# Shaping a minibinder against a PhnA domain

The target is a bacterial protein containing a proteobacterial PhnA N-terminal domain. Its site spans helices and loops, with hydrophobic side chains among charged ones.

Target sequence: MAKGREKHQARLDAIGLLGKDLARRADKKCELCEGKGDLRPYDTAPDEEPSLDTIALFCADCRARLDGRDDPPETLRFLEIAIWNEHPPVQSSARTLIRRVDAPWARAALDML

Starting 63-residue minibinder: SVPELREEHRKAPYSAWKLIYDMRMEVLKNGGDQELLELIEKLSEKVVEPTKIIKAIIDKLEQ

Modelled complex:
Amino acid sequence: MAKGREKHQARLDAIGLLGKDLARRADKKCELCEGKGDLRPYDTAPDEEPSLDTIALFCADCRARLDGRDDPPETLRFLEIAIWNEHPPVQSSARTLIRRVDAPWARAALDML
Amino acid sequence: SVPELREEHRKAPYSAWKLIYDMRMEVLKNGGDQELLELIEKLSEKVVEPTKIIKAIIDKLEQ
Repeated sequence: MAKGREKHQARLDAIGLLGKDLARRADKKCELCEGKGDLRPYDTAPDEEPSLDTIALFCADCRARLDGRDDPPETLRFLEIAIWNEHPPVQSSARTLIRRVDAPWARAALDML
Repeated sequence: SVPELREEHRKAPYSAWKLIYDMRMEVLKNGGDQELLELIEKLSEKVVEPTKIIKAIIDKLEQ
């Protein structure tokens, strides 16, 4: 068995096989903000087997936000919804993002959890 | 059961917050009337408090 390269490609292939089910669950929109720009599967749990409980469909902006881009809090109000999403990869990603937001509305949202 | 109450709490706020968000976006699209935005924020406060009370009750029951 080839080493990390083949294992990495197998993981990408497994994620790719979820694409139809992800698009259907997501209604072809970003599962965090409902935006439509450059939707791609996002792997929220790289140490777990890829599934609809670990993979979500996110737009370029939300992927960048998760990867560390610091956006103005007023552009992030969709997180007030997303922290209650029923799908684990979306809910956990939203909660990760909202903990970084320095704004009264984000603090109020966190107090509800 | 207490686990069922926790699961309902986990899900219940979603639709309320979606409605609040959608209303805010609609107001902003239509010129951003400040009085309407203030009403929406007041509505948000009225959702926060019951949610916190429900959480506190469930937390106590889980002890």

Initially, binder helix 1 lies against target R77, F78, E80, I81 and W84, while helix 2 meets target D111, M112 and L113. Below, target residues are always marked as such; all others are the binder's.

All structures and outcomes are predictions from computed interfaces, with nothing measured. Each candidate makes substitutions in the template, the best design so far.

## 1. R10K+Y21V

Problem: Would R10K+Y21V help or hurt the interaction?

Solution: Hurt, badly, in the prediction. On helix 1, Y21 rests against target R77, F78 and I81, while R10 grazes target W84. The candidate has no reliable pose. Valine may be too small to replace the ring, though neither substitution is isolated.

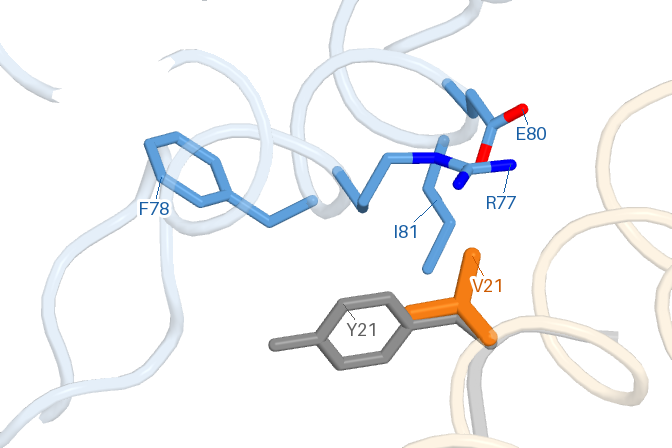
Y21V, old side chain gray and new orange, with target R77, F78 and I81 in blue. The close-ups each come from a single predicted structure, whose polar contacts are dashed; the discussion ignores those that don't recur across predictions.

## 2. K55E

Problem: True or false: K55E weakens predicted binding.

Solution: True, greatly. K55 on helix 2 leans on target L113; with glutamate, no convincing complex forms. Repulsion from nearby target D111 could contribute.

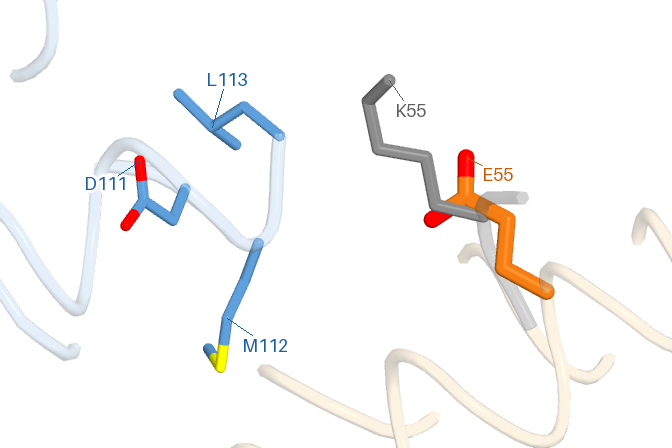
K55E beside target D111, M112 and L113.

## 3. Y21K

Problem: Is Y21K expected to bind worse than the template?

Solution: Yes, far worse, with no dependable pose. Lysine removes the ring lying across target R77, F78 and I81 and brings positive charge toward that arginine. This patch probably prefers a broad, uncharged side chain.

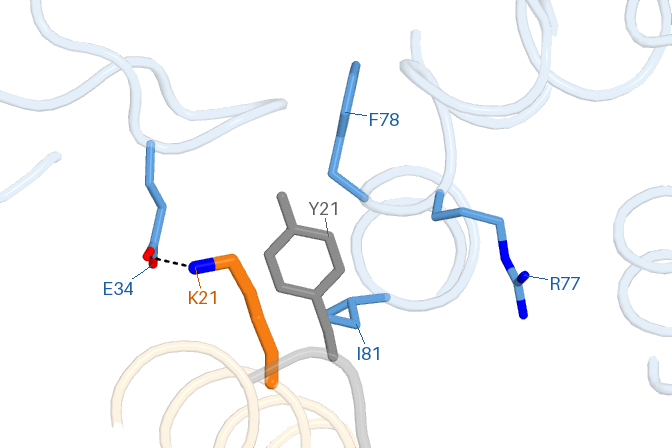
Y21K with target R77, F78 and I81.

## 4. K55Y

Problem: Would K55Y help or hurt?

Solution: Hurt: predicted binding falls sharply, and the binder's placement becomes uncertain. Tyrosine is neutral, so repulsion cannot explain both substitutions here. The spot beside target L113 may want a flexible, positive side chain.

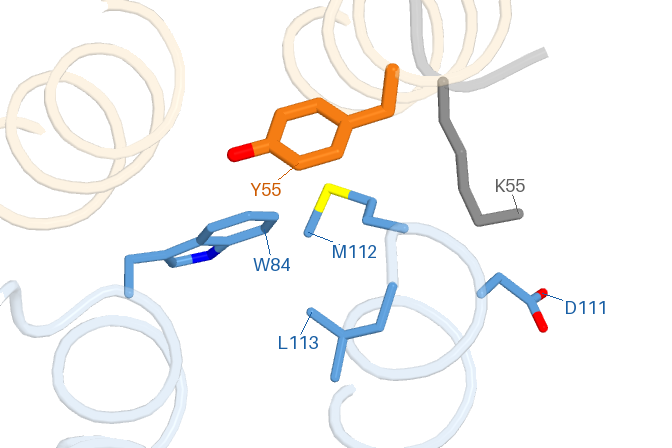
K55Y near target D111, M112 and L113.

## 5. R10K+R24E

Problem: True or false: with R10K+R24E, modelled binding falls below the template's.

Solution: True, far below. R24 on helix 1 forms a salt bridge with target E80 but sits near positive target R77. Glutamate might simply trade one repulsion for another, but with paired substitutions and no trustworthy pose, the cause stays open.

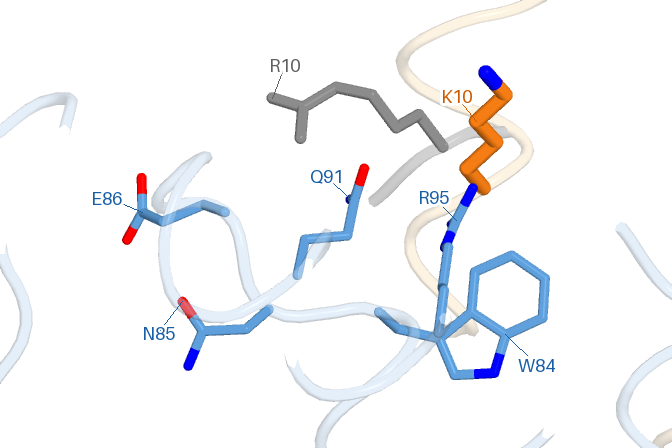
R10K, laid onto the earlier design's pose, near target W84, E86 and Q91.

## 6. Y14K+K55R

Problem: Is Y14K+K55R worse at binding than the template?

Solution: No, it is predicted to be better, and becomes the template. On helix 1, Y14 touches target I81, W84 and N85; K14 keeps only the tryptophan, which W17 stops touching. R55 retains target L113. Both new side chains may suit their acidic surroundings, but neither earns the credit alone.

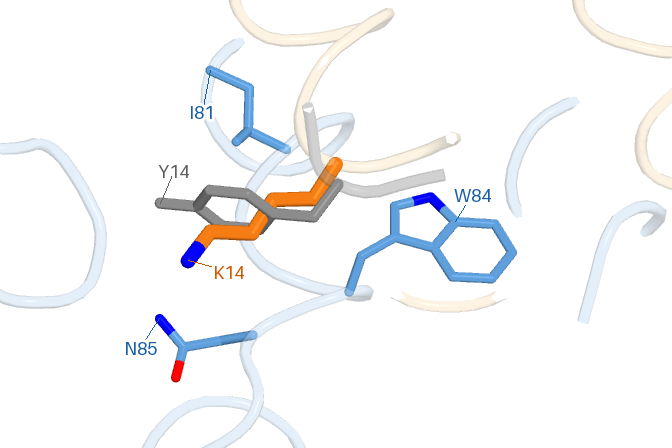
Y14K with target I81, W84 and N85.

## 7. R10K+K14A

Problem: Would R10K+K14A help or hurt the interaction?

Solution: Hurt, as modelled. In this template, R10 hydrogen-bonds to the backbone of target W84 and forms a salt bridge with target E86. K10 does neither, and little A14 only brushes the target W84 that K14 rests on. Either loss could matter.

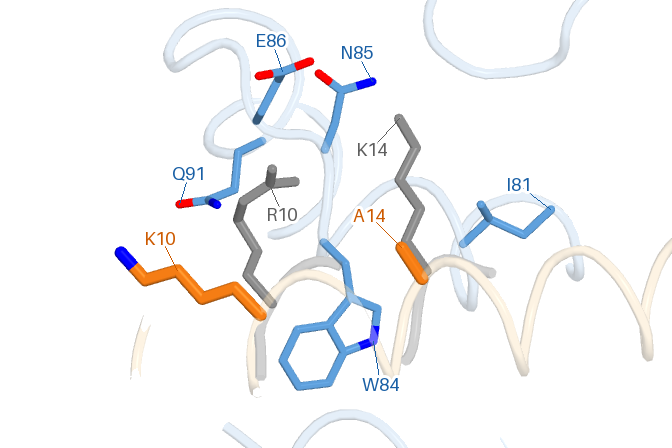
R10K+K14A around target I81, W84 and E86.

## 8. R10E+R24K

Problem: True or false: R10E+R24K is expected to bind less well than the template.

Solution: True, much less well. E10 gives up the bonds to target W84 and E86, unsurprisingly for an acid beside an acidic loop. K24 loses the salt bridge to target E80 yet stays near the like charge of target R77.

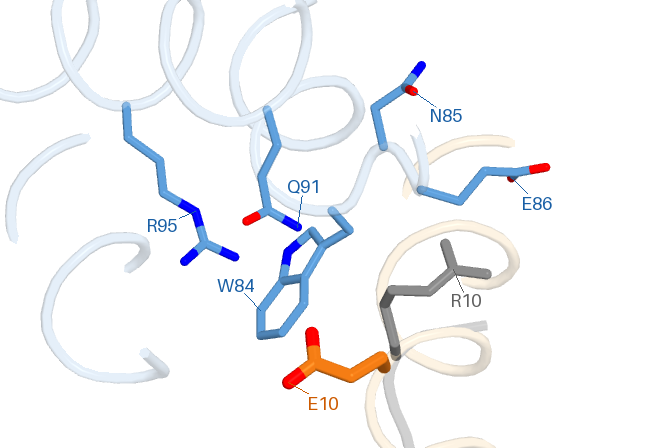
R10E near target W84, E86 and R95.

## 9. R10Y+V48F

Problem: Is R10Y+V48F a worse predicted binder than the template?

Solution: Yes, far worse, and it finds no settled pose. Tyrosine cannot reproduce R10's salt bridge with target E86. On helix 2, phenylalanine may also crowd the place where V48 meets target M112.

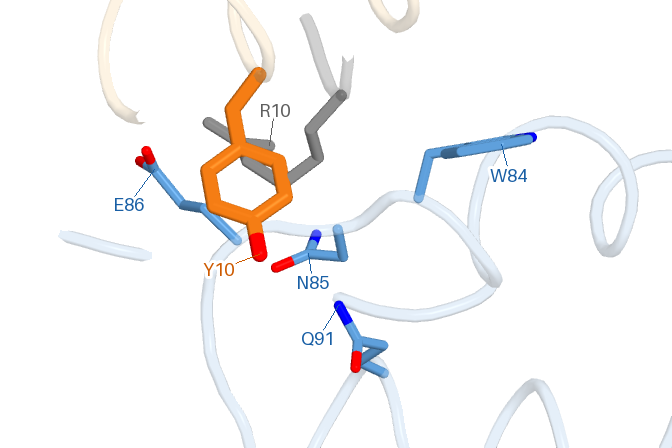
R10Y beside target W84, N85 and E86.

## 10. T51L+R55M

Problem: Would T51L+R55M help or hurt?

Solution: Hurt, with a large computed loss. On helix 2, T51 touches target W84 and M112, whereas L51 keeps only the methionine. M55 lets go of target L113, which fits a preference for positive charge at 55 without proving it.

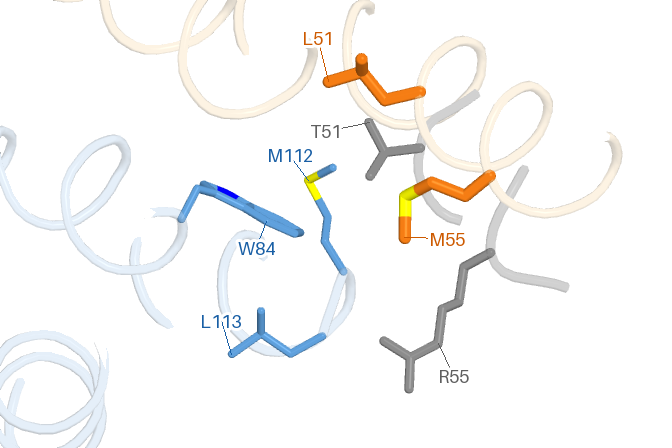
T51L+R55M with target W84, M112 and L113.

## 11. W17F

Problem: True or false: with W17F, predicted binding drops.

Solution: False; it improves greatly, and F17 joins the template. On helix 1, phenylalanine meets target E80, I81 and M112 just as tryptophan does, while R10 gains packing against target W84. The smaller ring may let the helix settle more snugly.

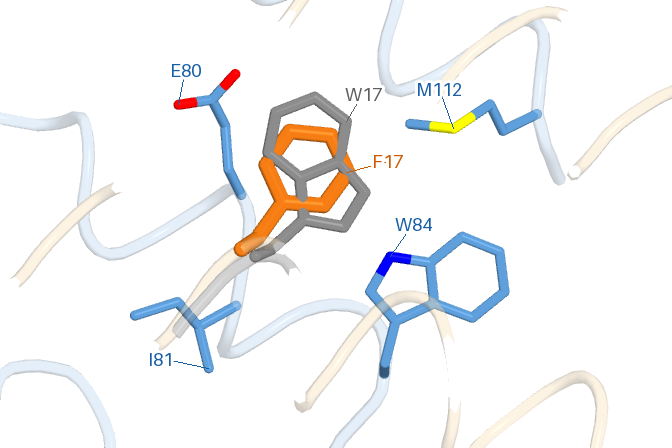
W17F among target E80, I81, W84 and M112.

## 12. K14Q+F17D

Problem: Is K14Q+F17D worse at binding than the template?

Solution: Yes, far worse in the prediction, with no credible complex. Aspartate replaces a ring with negative charge beside target E80 and hydrophobic target I81 and M112, probably a costly mismatch. Glutamine also cannot keep the salt bridge K14 now makes with target E86.

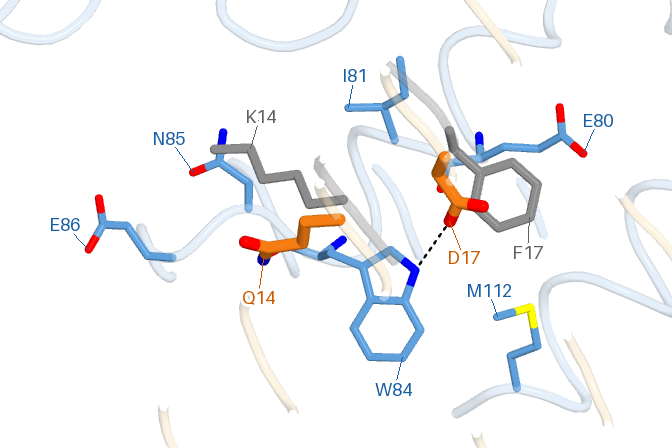
K14Q+F17D with target E80, I81, E86 and M112.

## 13. R24E+E41F

Problem: Would R24E+E41F help or hurt the interaction?

Solution: Hurt, severely, as computed. R24 lies against target R77, and E41 on helix 2 forms a salt bridge with it. Neither replacement holds a steady contact. The loss spreads: F17 leaves target I81, and Y21 leaves target R77 and F78.

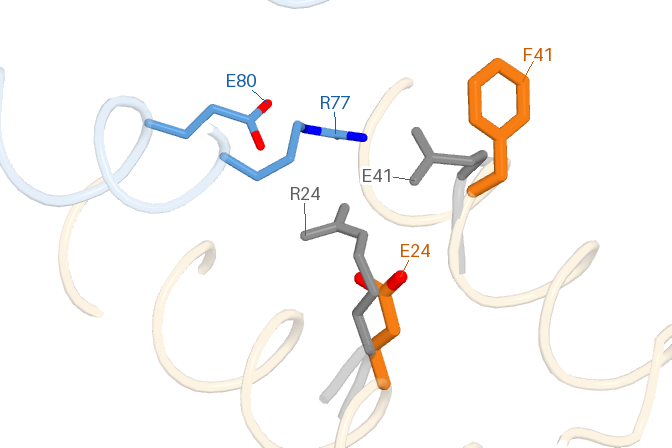
R24E+E41F near target R77 and E80.

## 14. R24F+T51Y

Problem: True or false: R24F+T51Y weakens modelled binding.

Solution: True, drastically, leaving no reliable pose. Tyrosine may be too bulky for T51's place against target W84 and M112. Replacing R24 removes a like charge near target R77, but its separate effect is unknown.

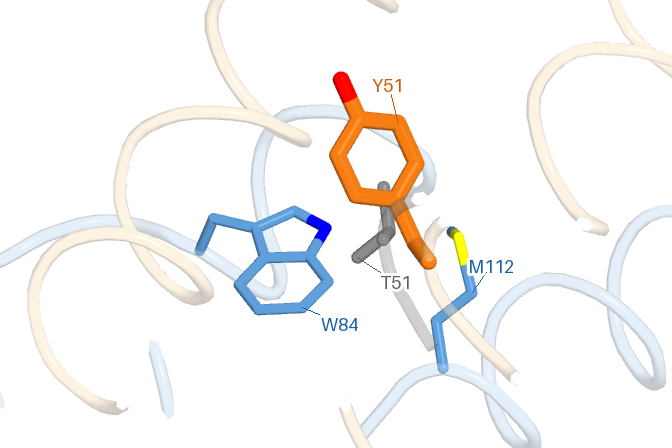
T51Y beside target W84 and M112.

## 15. K18Y+V48H

Problem: Is K18Y+V48H expected to bind worse than the template?

Solution: Yes, it is worse. On helix 1, Y18 keeps contact with target I81 but trades K18's salt bridge to target E34 for a hydrogen bond and packing. H48 still meets target M112, though polar histidine may suit it less than valine does.

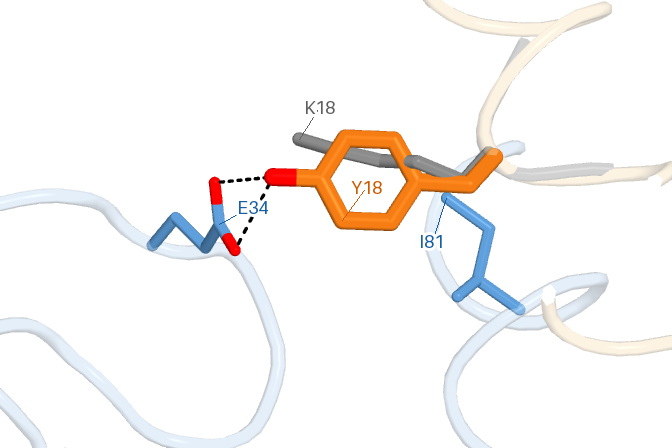
K18Y with target E34 and I81.

## 16. R24E+K52Q

Problem: Would R24E+K52Q help or hurt?

Solution: Hurt, by a wide predicted margin. On helix 2, Q52 keeps K52's contact with target M112 and adds a hydrogen bond to the backbone of target D111. E24, however, loses target R77. R24E recurs in poor candidates, making it a suspect, though it never appears alone.

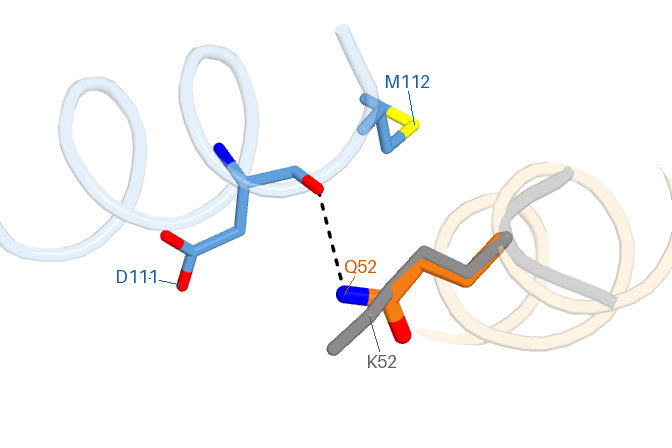
K52Q beside target D111 and M112.

## 17. P13T+T51V

Problem: True or false: with P13T+T51V, predicted binding falls below the template's.

Solution: False; it improves, and both substitutions enter the template. T13 keeps proline's contact with target W84. V51 keeps target M112 but drops target W84, and F17 loses target I81, so contacts do not explain the gain. Removing proline may relax helix 1, or nonpolar valine may suit the methionine.

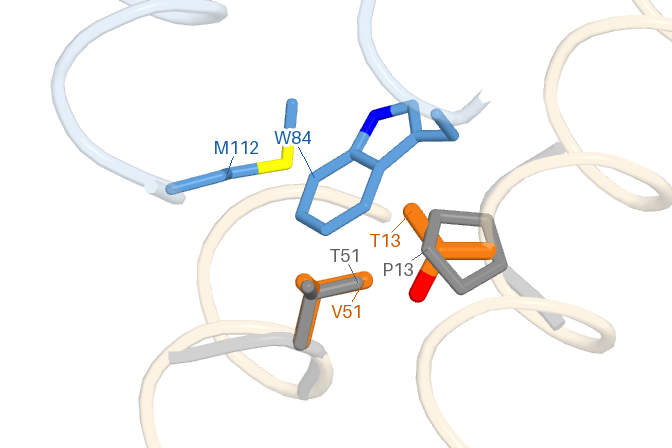
P13T+T51V with target W84 and M112.

## 18. A12V+V48I

Problem: Is A12V+V48I worse at binding than the template?

Solution: No, it is predicted to be about equivalent, and the template stays. Position 12 on helix 1 makes no lasting target contact either way, and I48 meets target M112 as valine does. K52 gains a salt bridge with target D111, without evident overall benefit.

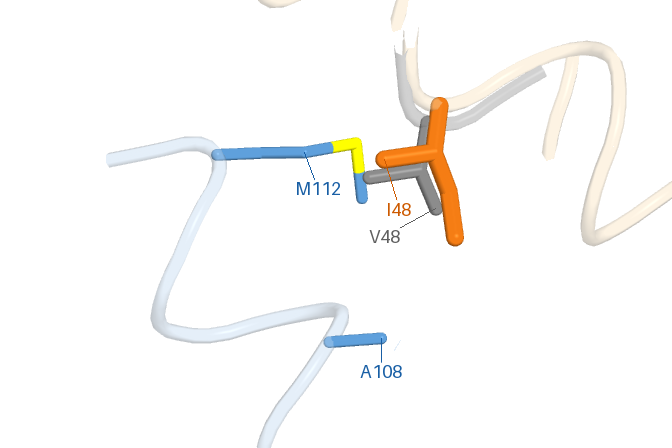
V48I near target A108 and M112.

## What this target wants

The best design is candidate 17, carrying P13T+Y14K+W17F+T51V+K55R. It is predicted to bind far better than the start, with a confidently modelled interface.

Final sequence: SVPELREEHRKATKSAFKLIYDMRMEVLKNGGDQELLELIEKLSEKVVEPVKIIRAIIDKLEQ

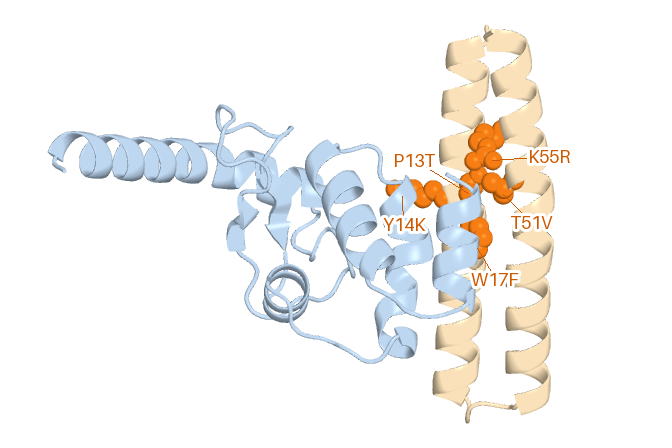
The final complex, target pale blue and binder pale orange, with side chains that differ from the start as orange spheres.

On helix 1, the predictions favor two aromatic rings: phenylalanine over tryptophan at 17, against target E80 and M112, and tyrosine at 21, across target R77, F78 and I81. Single substitutions support both choices. H9 and T13 rest on target W84, as do R10 and K14, which also pair with target E86. R10 adds a hydrogen bond to the target's backbone that lysine does not reproduce.

On helix 2, they favor compact hydrophobic side chains against target M112: valine or isoleucine at 48 and valine at 51. Position 55 appears to need a long, positive side chain, and the final R55 hydrogen-bonds to the backbones of target D111, M112 and L113. Near target R77, the predictions favor keeping E41 and, despite its like charge, R24, though that evidence comes from paired substitutions.

They disfavor losing the ring at 21 or the positive charge at 55. More tentatively, they warn against acids at 10, 17 and 24, and rings at 48 and 51.